Substitutions in a nanobody against a YCII-related domain-containing protein

The target is a YCII-related domain-containing protein from Actinomycetes: MAEYFLVTQIPGPAWDESRPRREQDGWDEHATFVDGLVNEGVVVFGGPVGDPDFGPALLVFHAENETEIRRCLAGDPWMETILIIEGIQPWSIWVGTPPG

The starting nanobody, numbered sequentially along its chain, is: QVQLQESGGGLVQAGGSLRLSCAASGYTISDAIMGWYRQAPGKEREFVAAIGRYGNTGYADSVKGRFTISRDNAKNTVYLQMNSLKPEDTAVYYCAAFGEDYPENSYWGQGTQVTVSS

Co-folded model of the target and the binder:
């Protein structure tokens, strides 16, 4: 049964601190890939947290488990280069409803 | 004692190719994100390529399509295949390893010179 997860990503070793997020190498490929995960229904929504240009990213996944999430993200050219996964946390939604 | 040893640098004519190697000792590269960086005289060190623990690769826009990073975990070695070399690729190339507690721990080699003549 699919559950919700908070996936936090932080700048990795290939991140260029002198350039904002959308100017990092391979931004278009990364953005297209993540849009694909949204279209498949695996990612519900997400984006930068705090500073939109330099801060971490948060993705809300709807997936069976952490293994599936890592498999989905393995196709992202930014995975483990420009961004690294800081955490994958199950998210129990006790109030409100996820955006649809 | 972690050591990264680069090799394969040298002098090459524009349009040529070189393959850099980085052999690690005292450290298991399968546990790390591995990268190549370069520094030309009077310039800041810049990112060239990286390969994640699961095989994802990333490249600087200036080298994309010409350079390929790869790893051989059994030989504890990472490679940079450099094709269609240009004079602007002239630099000292450094191998780096970034562990699970990045950015707290990173390891760097001493560098290997690549010189591309016109």
């Amino acid at each position: 049964m699919a559950e919700y997860f908070l996936v936090t990503q932080i700048p990795g070793p290939a991140w260029d601190e002198s350039r904002p997020r959308r100017e990092q190498d391979g931004w278009d490929e990364h953005a297209t890939f993540v849009d694909g995960l949204v279209n498949e229904g695996v990612v519900v929504f997400g984006g930068p947290v705090g500073d939109p240009d330099f801060g971490p990213a948060l993705l809300v996944f709807h997936a069976e488990n952490e293994t599936e999430i890592r498999r989905c993200l393995a196709g992202d050219p930014w995975m483990e280069t420009i961004l690294i996964i800081e955490g994958i946390q199950p998210w129990s939604i006790w109030v409100g409803t996820p955006p649809g | 004692q972690v050591q990264l040893q680069e090799s394969g640098g040298g002098l090459v004519q524009a349009g040529g190719s070189l393959r850099l190697s980085c052999a690690a000792s005292g450290y298991t590269i399968s546990d790390a994100i591995m990268g190549w960086y370069r520094q030309a005289p009077g310039k800041e060190r810049e990112f060239v390529a990286a390969i994640g623990r699961y095989g994802n690769t990333g490249y600087a826009d200036s080298v994309k399509g010409r350079f390929t990073i790869s790893r051989d975990n059994a030989k504890n070695t990472v490679y940079l295949q450099m094709n269609s070399l240009k004079p602007e690729d002239t630099a000292v190339y450094y191998c780096a390893a970034f562990g699970e507690d990045y950015p707290e721990n990173s390891y760097w080699g001493q560098g290997t010179q690549v010189t591309v003549s016109s």

All the structures and binding outcomes here come from computation, and none is measured.

Round 1. Problem: With the starting nanobody as the reference, is binding impaired by I33Y in CDR1? Solution: Yes, it is predicted to be severely impaired. The nanobody's I33 rests against target P13 and E80, whereas the tyrosine variant cannot be placed reliably on the target. The aromatic ring may be too large for a space that suits isoleucine.

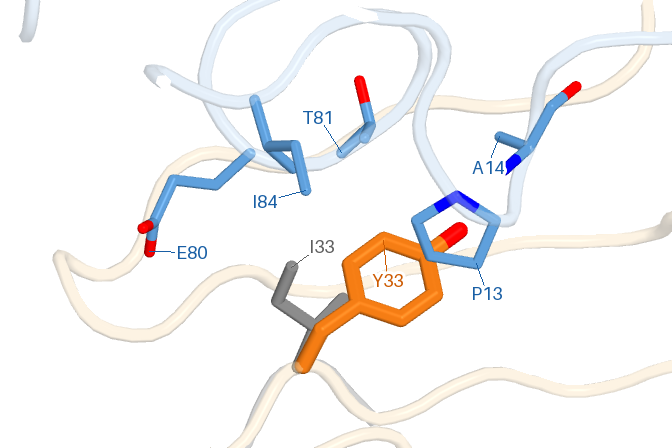
I33Y laid onto the reference pose, with the old side chain gray, the new one orange and target residues, including P13 and E80, blue. In every panel, a dashed line is a polar contact in that particular model; the discussion ignores those that don't recur across predictions.

Round 2. Problem: Would you expect N56F in CDR2 to destabilise the binder–target complex? Solution: Yes, the modelled complex is greatly destabilised. N56 hydrogen-bonds to the backbone of target A74 and D76 and lies against A74 and M79. With phenylalanine, no dependable binding mode emerges, plausibly because its ring adds bulk and cannot make those bonds.

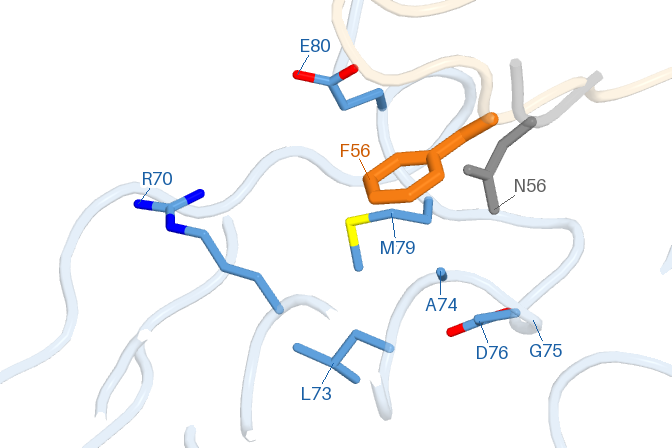
N56F beside target A74, D76 and M79.

Round 3. Problem: Would Y59F in CDR2 tighten or loosen the grip on the target? Solution: Neither, according to the prediction. Tyrosine and phenylalanine both only graze target D25, so the hydroxyl appears to contribute little. The reference keeps Y59.

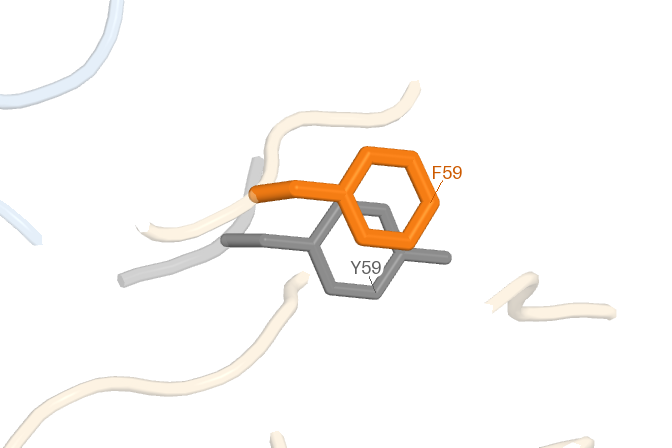
Y59F, with no target residue near enough to draw.

Round 4. Problem: Say whether I33K in CDR1 raises binding. Solution: It doesn't; it lowers predicted binding sharply. Isoleucine's contacts with target P13 and E80 give way to an uncertain placement of the nanobody. A lysine near a glutamate might promise a salt bridge, but this spot seems to need compact, nonpolar packing.

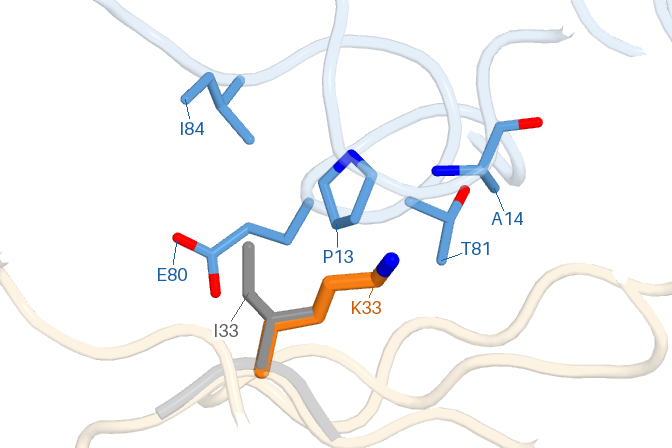
I33K laid onto the reference pose, near target P13, E80 and T81.

Round 5. Problem: What's the verdict on Y59S in CDR2? Solution: Neutral, with predicted binding about unchanged. Serine skims target D25 just as tyrosine does, which suggests that even the ring is dispensable for binding. The starting design remains the reference.

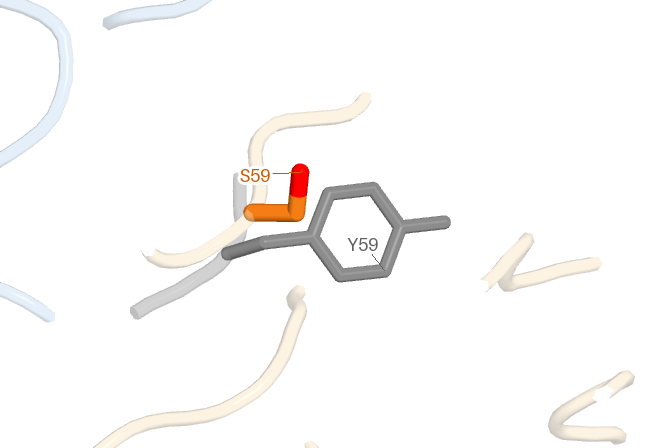
Y59S, with no target residue within drawing range.

Round 6. Problem: Is binding impaired by G58Q in CDR2? Solution: Not at all; it is predicted to be enhanced. Glycine hardly reaches target P77 and T81, while glutamine settles against target A14, T81 and I82, probably filling vacant space. Elsewhere, the nanobody's N56 trades its packing on target M79 for a hydrogen bond to that residue's backbone, and its K64 gains a salt bridge to target D25. The nanobody's A50 and D61 stop packing against target T81 and D25, respectively. G58Q is carried forward in the new reference.

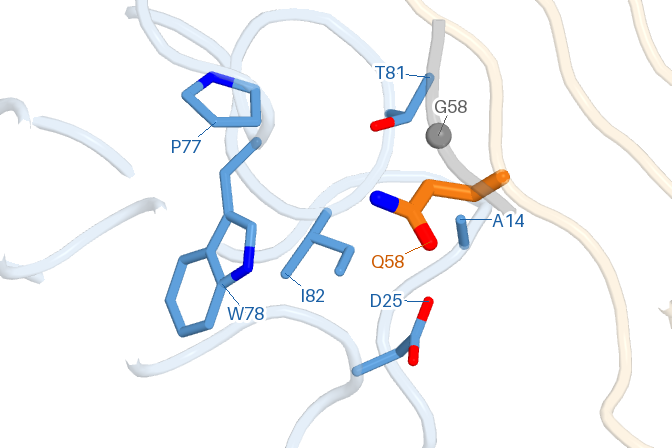
G58Q among target A14, P77, T81 and I82.

Round 7. Problem: Would you expect T57E in CDR2 to destabilise the complex? Solution: No, computed stability stays about the same. Both side chains make only glancing contact with target T81, and the added charge appears to find no partner. The reference keeps T57.

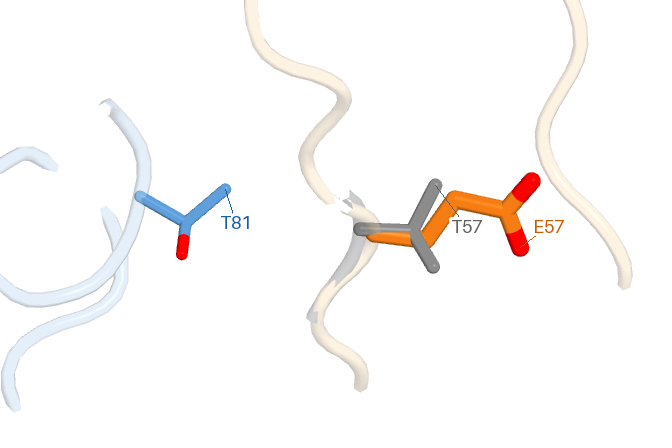
T57E next to target T81.

Round 8. Problem: Would R53L in CDR2 tighten or loosen the grip? Solution: Loosen it, the prediction says. R53 engages target E80 through a backbone hydrogen bond, packing and a salt bridge. Leucine preserves the hydrogen bond and packing but has no charge, so the missing salt bridge is the likely cost.

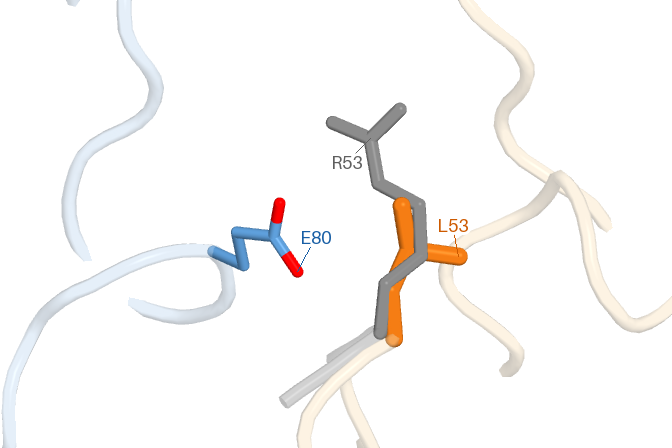
R53L alongside target E80.

Round 9. Problem: Say whether G52M in CDR2 raises binding. Solution: It doesn't; modelled binding falls steeply. G52 just brushes target E80 and T81, and the methionine variant has no trustworthy fit to the target. There may be no room for a long side chain, or the loop may depend on glycine's backbone freedom. Compare round 6: a glycine with little contact does not always mark a fillable gap.

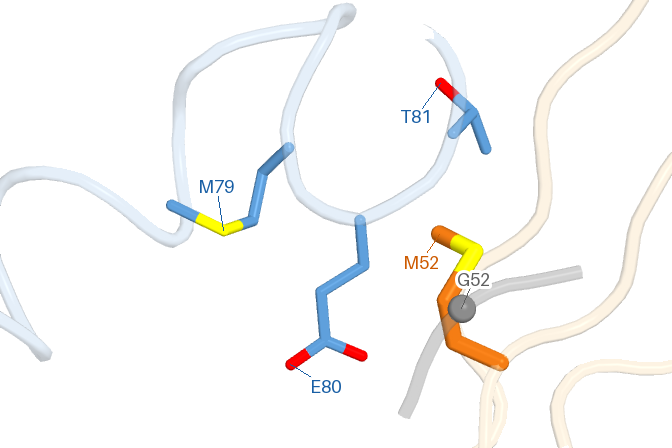
G52M near target M79, E80 and T81.

Round 10. Problem: What's the verdict on Y102F in CDR3? Solution: Neutral, as binding is predicted to hold steady. Either ring lies against target G12, P13 and I84. This largely nonpolar patch seems to use the ring and have little need of the hydroxyl. The reference keeps Y102.

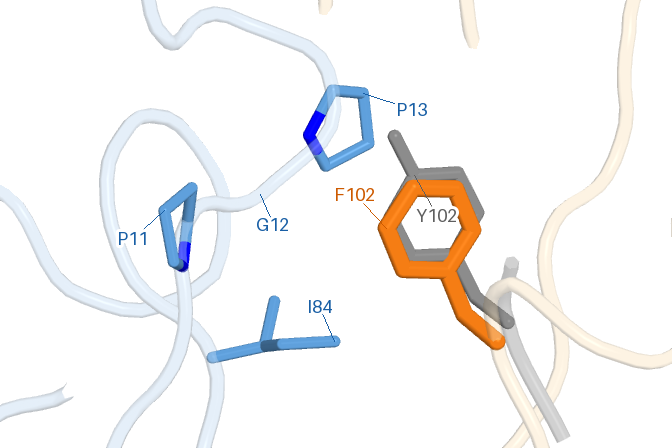
Y102F against target G12, P13 and I84.

Round 11. Problem: Is binding impaired by Y54M in CDR2? Solution: No, it is essentially preserved in the model. In the reference, Y54 leans on target A74 and E80, while methionine keeps only a faint touch on E80. The tyrosine's packing therefore seems to add little overall. Y54M is not carried forward.

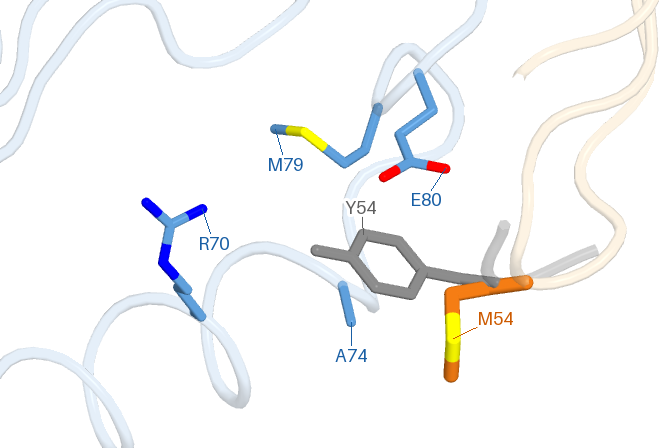
Y54M near target A74 and E80.

Round 12. Problem: Would you expect I33K in CDR1 to destabilise the complex now that the reference carries Q58? Solution: Yes, a large destabilisation is predicted. Isoleucine still sits against target P13 and E80, and lysine again leaves the binding mode unresolved. The added packing in CDR2 apparently cannot compensate.

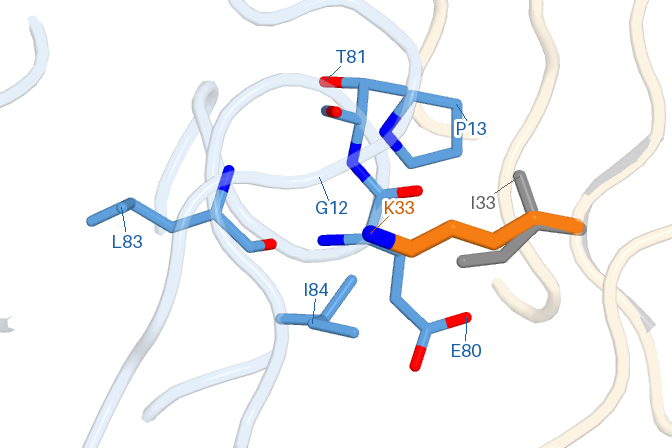
I33K laid onto the reference pose, near target P13, E80 and I84.

Round 13. Problem: Would Y54R in CDR2 tighten or loosen the grip? Solution: It is expected to loosen it. Arginine retains tyrosine's contact with target A74 but loses that with E80 and forms no salt bridge. Lost packing alone is a poor explanation, since methionine gives up most of it without penalty. The positive charge may be unwelcome near target R70 and the nanobody's own R53.

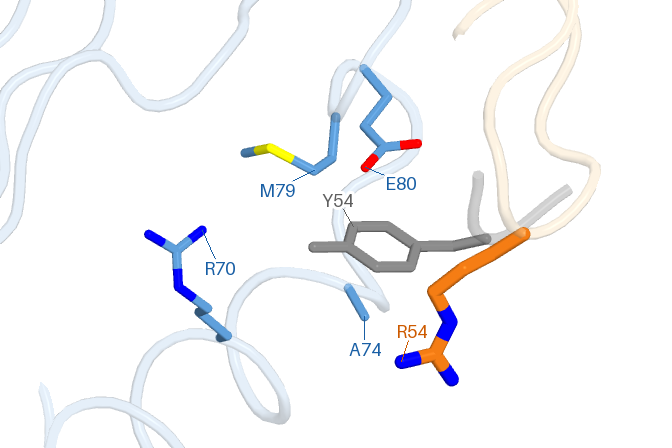
Y54R near target R70, A74 and E80.

Round 14. Problem: Say whether N56F in CDR2 raises binding with Q58 in place. Solution: It doesn't; it lowers computed binding drastically. In this reference, N56 hydrogen-bonds to the backbone of target D76 and M79 and rests against P77. The phenylalanine variant again has no reliable placement, supporting the idea that this stretch of target backbone needs a small polar partner.

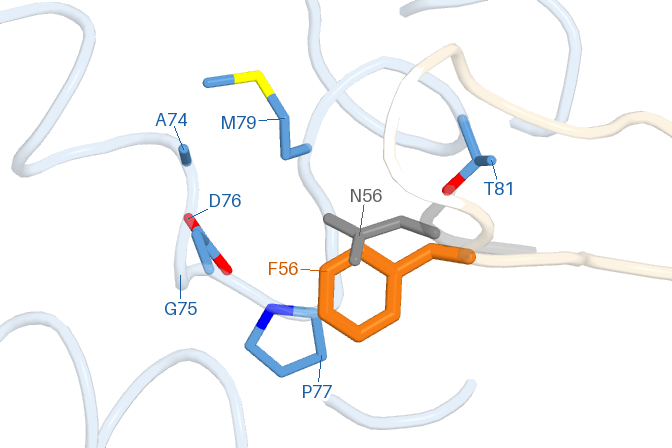
N56F beside target D76, P77 and M79.

Round 15. Problem: What's the verdict on I33N in CDR1? Solution: Unfavourable, with much weaker predicted binding. Isoleucine's fit against target P13 and E80 is replaced by no convincing arrangement of the complex. Asparagine is close to isoleucine in size, so bulk cannot be the whole story. Taken with tyrosine and lysine, it suggests that both shape and nonpolar character matter here.

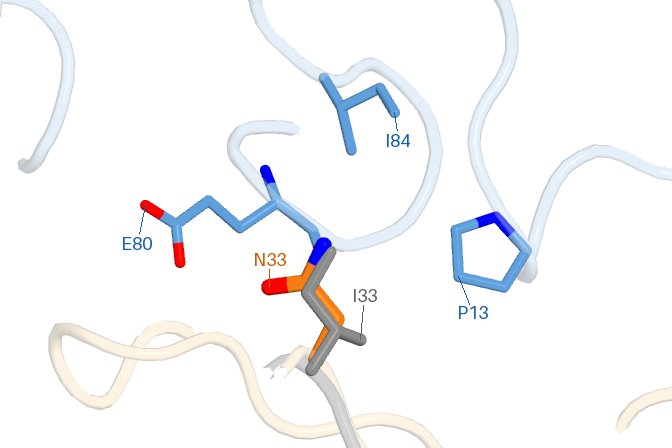
I33N near target P13, E80 and I84.

Round 16. Problem: Is binding impaired by Y54N in CDR2? Solution: Not at all; it is predicted to be greatly enhanced. Asparagine keeps tyrosine's contact with target E80 and gives up that with A74, so the contacts do not explain the gain. A small, neutral, polar residue may suit the loop's shape better than tyrosine, methionine or arginine, since asparagine is often comfortable in turns. Y54N joins G58Q in the new reference.

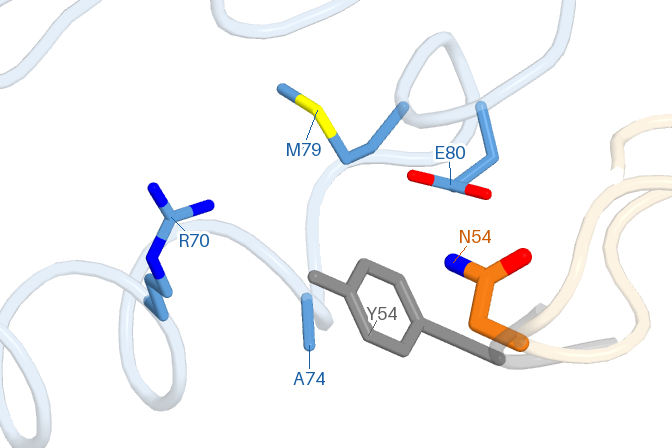
Y54N near target A74, M79 and E80.

Round 17. Problem: Would you expect R53H in CDR2 to destabilise the complex? Solution: Yes, the complex is predicted to be less stable. Histidine keeps arginine's backbone hydrogen bond and packing with target E80, but an ordinary hydrogen bond replaces the salt bridge. The nanobody's N54 also gains a backbone hydrogen bond to target E80. Histidine is mostly uncharged at neutral pH, so, as with leucine, the lost charge pairing probably accounts for the decline. R53 stays.

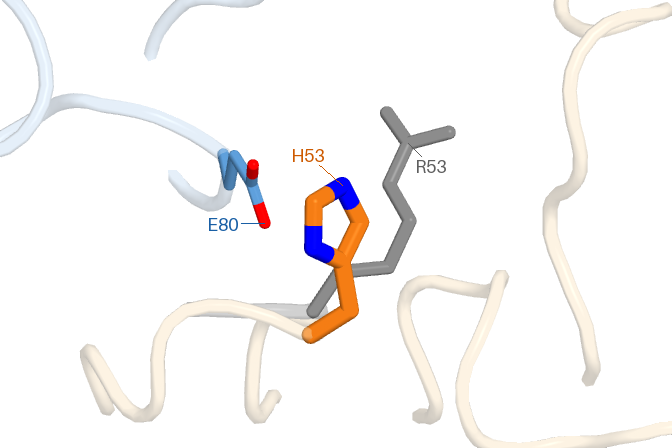
R53H alongside target E80.

The best design overall is the reference from round 16, carrying G58Q and Y54N. It has a confidently modelled interface and is predicted to bind far better than the start.

Its sequence is: QVQLQESGGGLVQAGGSLRLSCAASGYTISDAIMGWYRQAPGKEREFVAAIGRNGNTQYADSVKGRFTISRDNAKNTVYLQMNSLKPEDTAVYYCAAFGEDYPENSYWGQGTQVTVSS

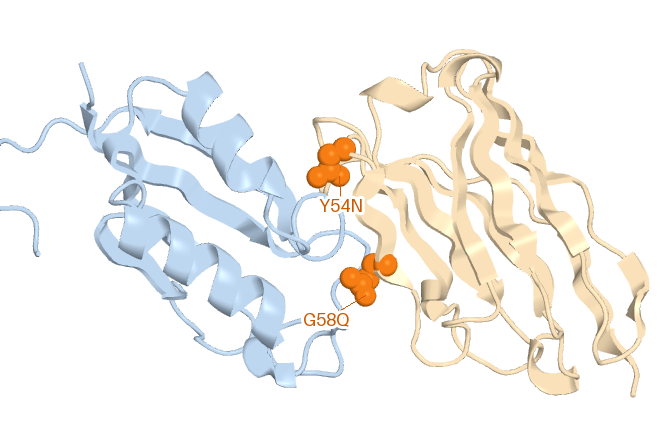
The whole final complex, with the target pale blue, the nanobody pale orange and the side chains of its N54 and Q58 as orange spheres.

What does this target want from a binder? The predictions favour a compact hydrophobic side chain at nanobody position 33, against target P13 and E80, and a positive charge at 53 to pair with target E80. They favour asparagine at 56, which in the final design hydrogen-bonds to the backbone of target D76, P77 and M79. Glycine suits position 52, the small, neutral asparagine suits 54, and glutamine at 58 reaches target A14, D25, T81 and I82. Either tyrosine or phenylalanine serves at 102, over target G12, P13 and I84, while 57 and 59 tolerate the substitutions tried.

Other modelled contacts go untested by substitution. The nanobody's Y37 and F98 meet target P13, its F47 meets A14, and its D61 and K64 form salt bridges with target R19 and D25, respectively, although D61 also sits near the like-charged D25.

The predictions argue against tyrosine, lysine or asparagine at nanobody position 33, bulky side chains at 52 or 56, removing the charge at 53, and adding a positive charge at 54.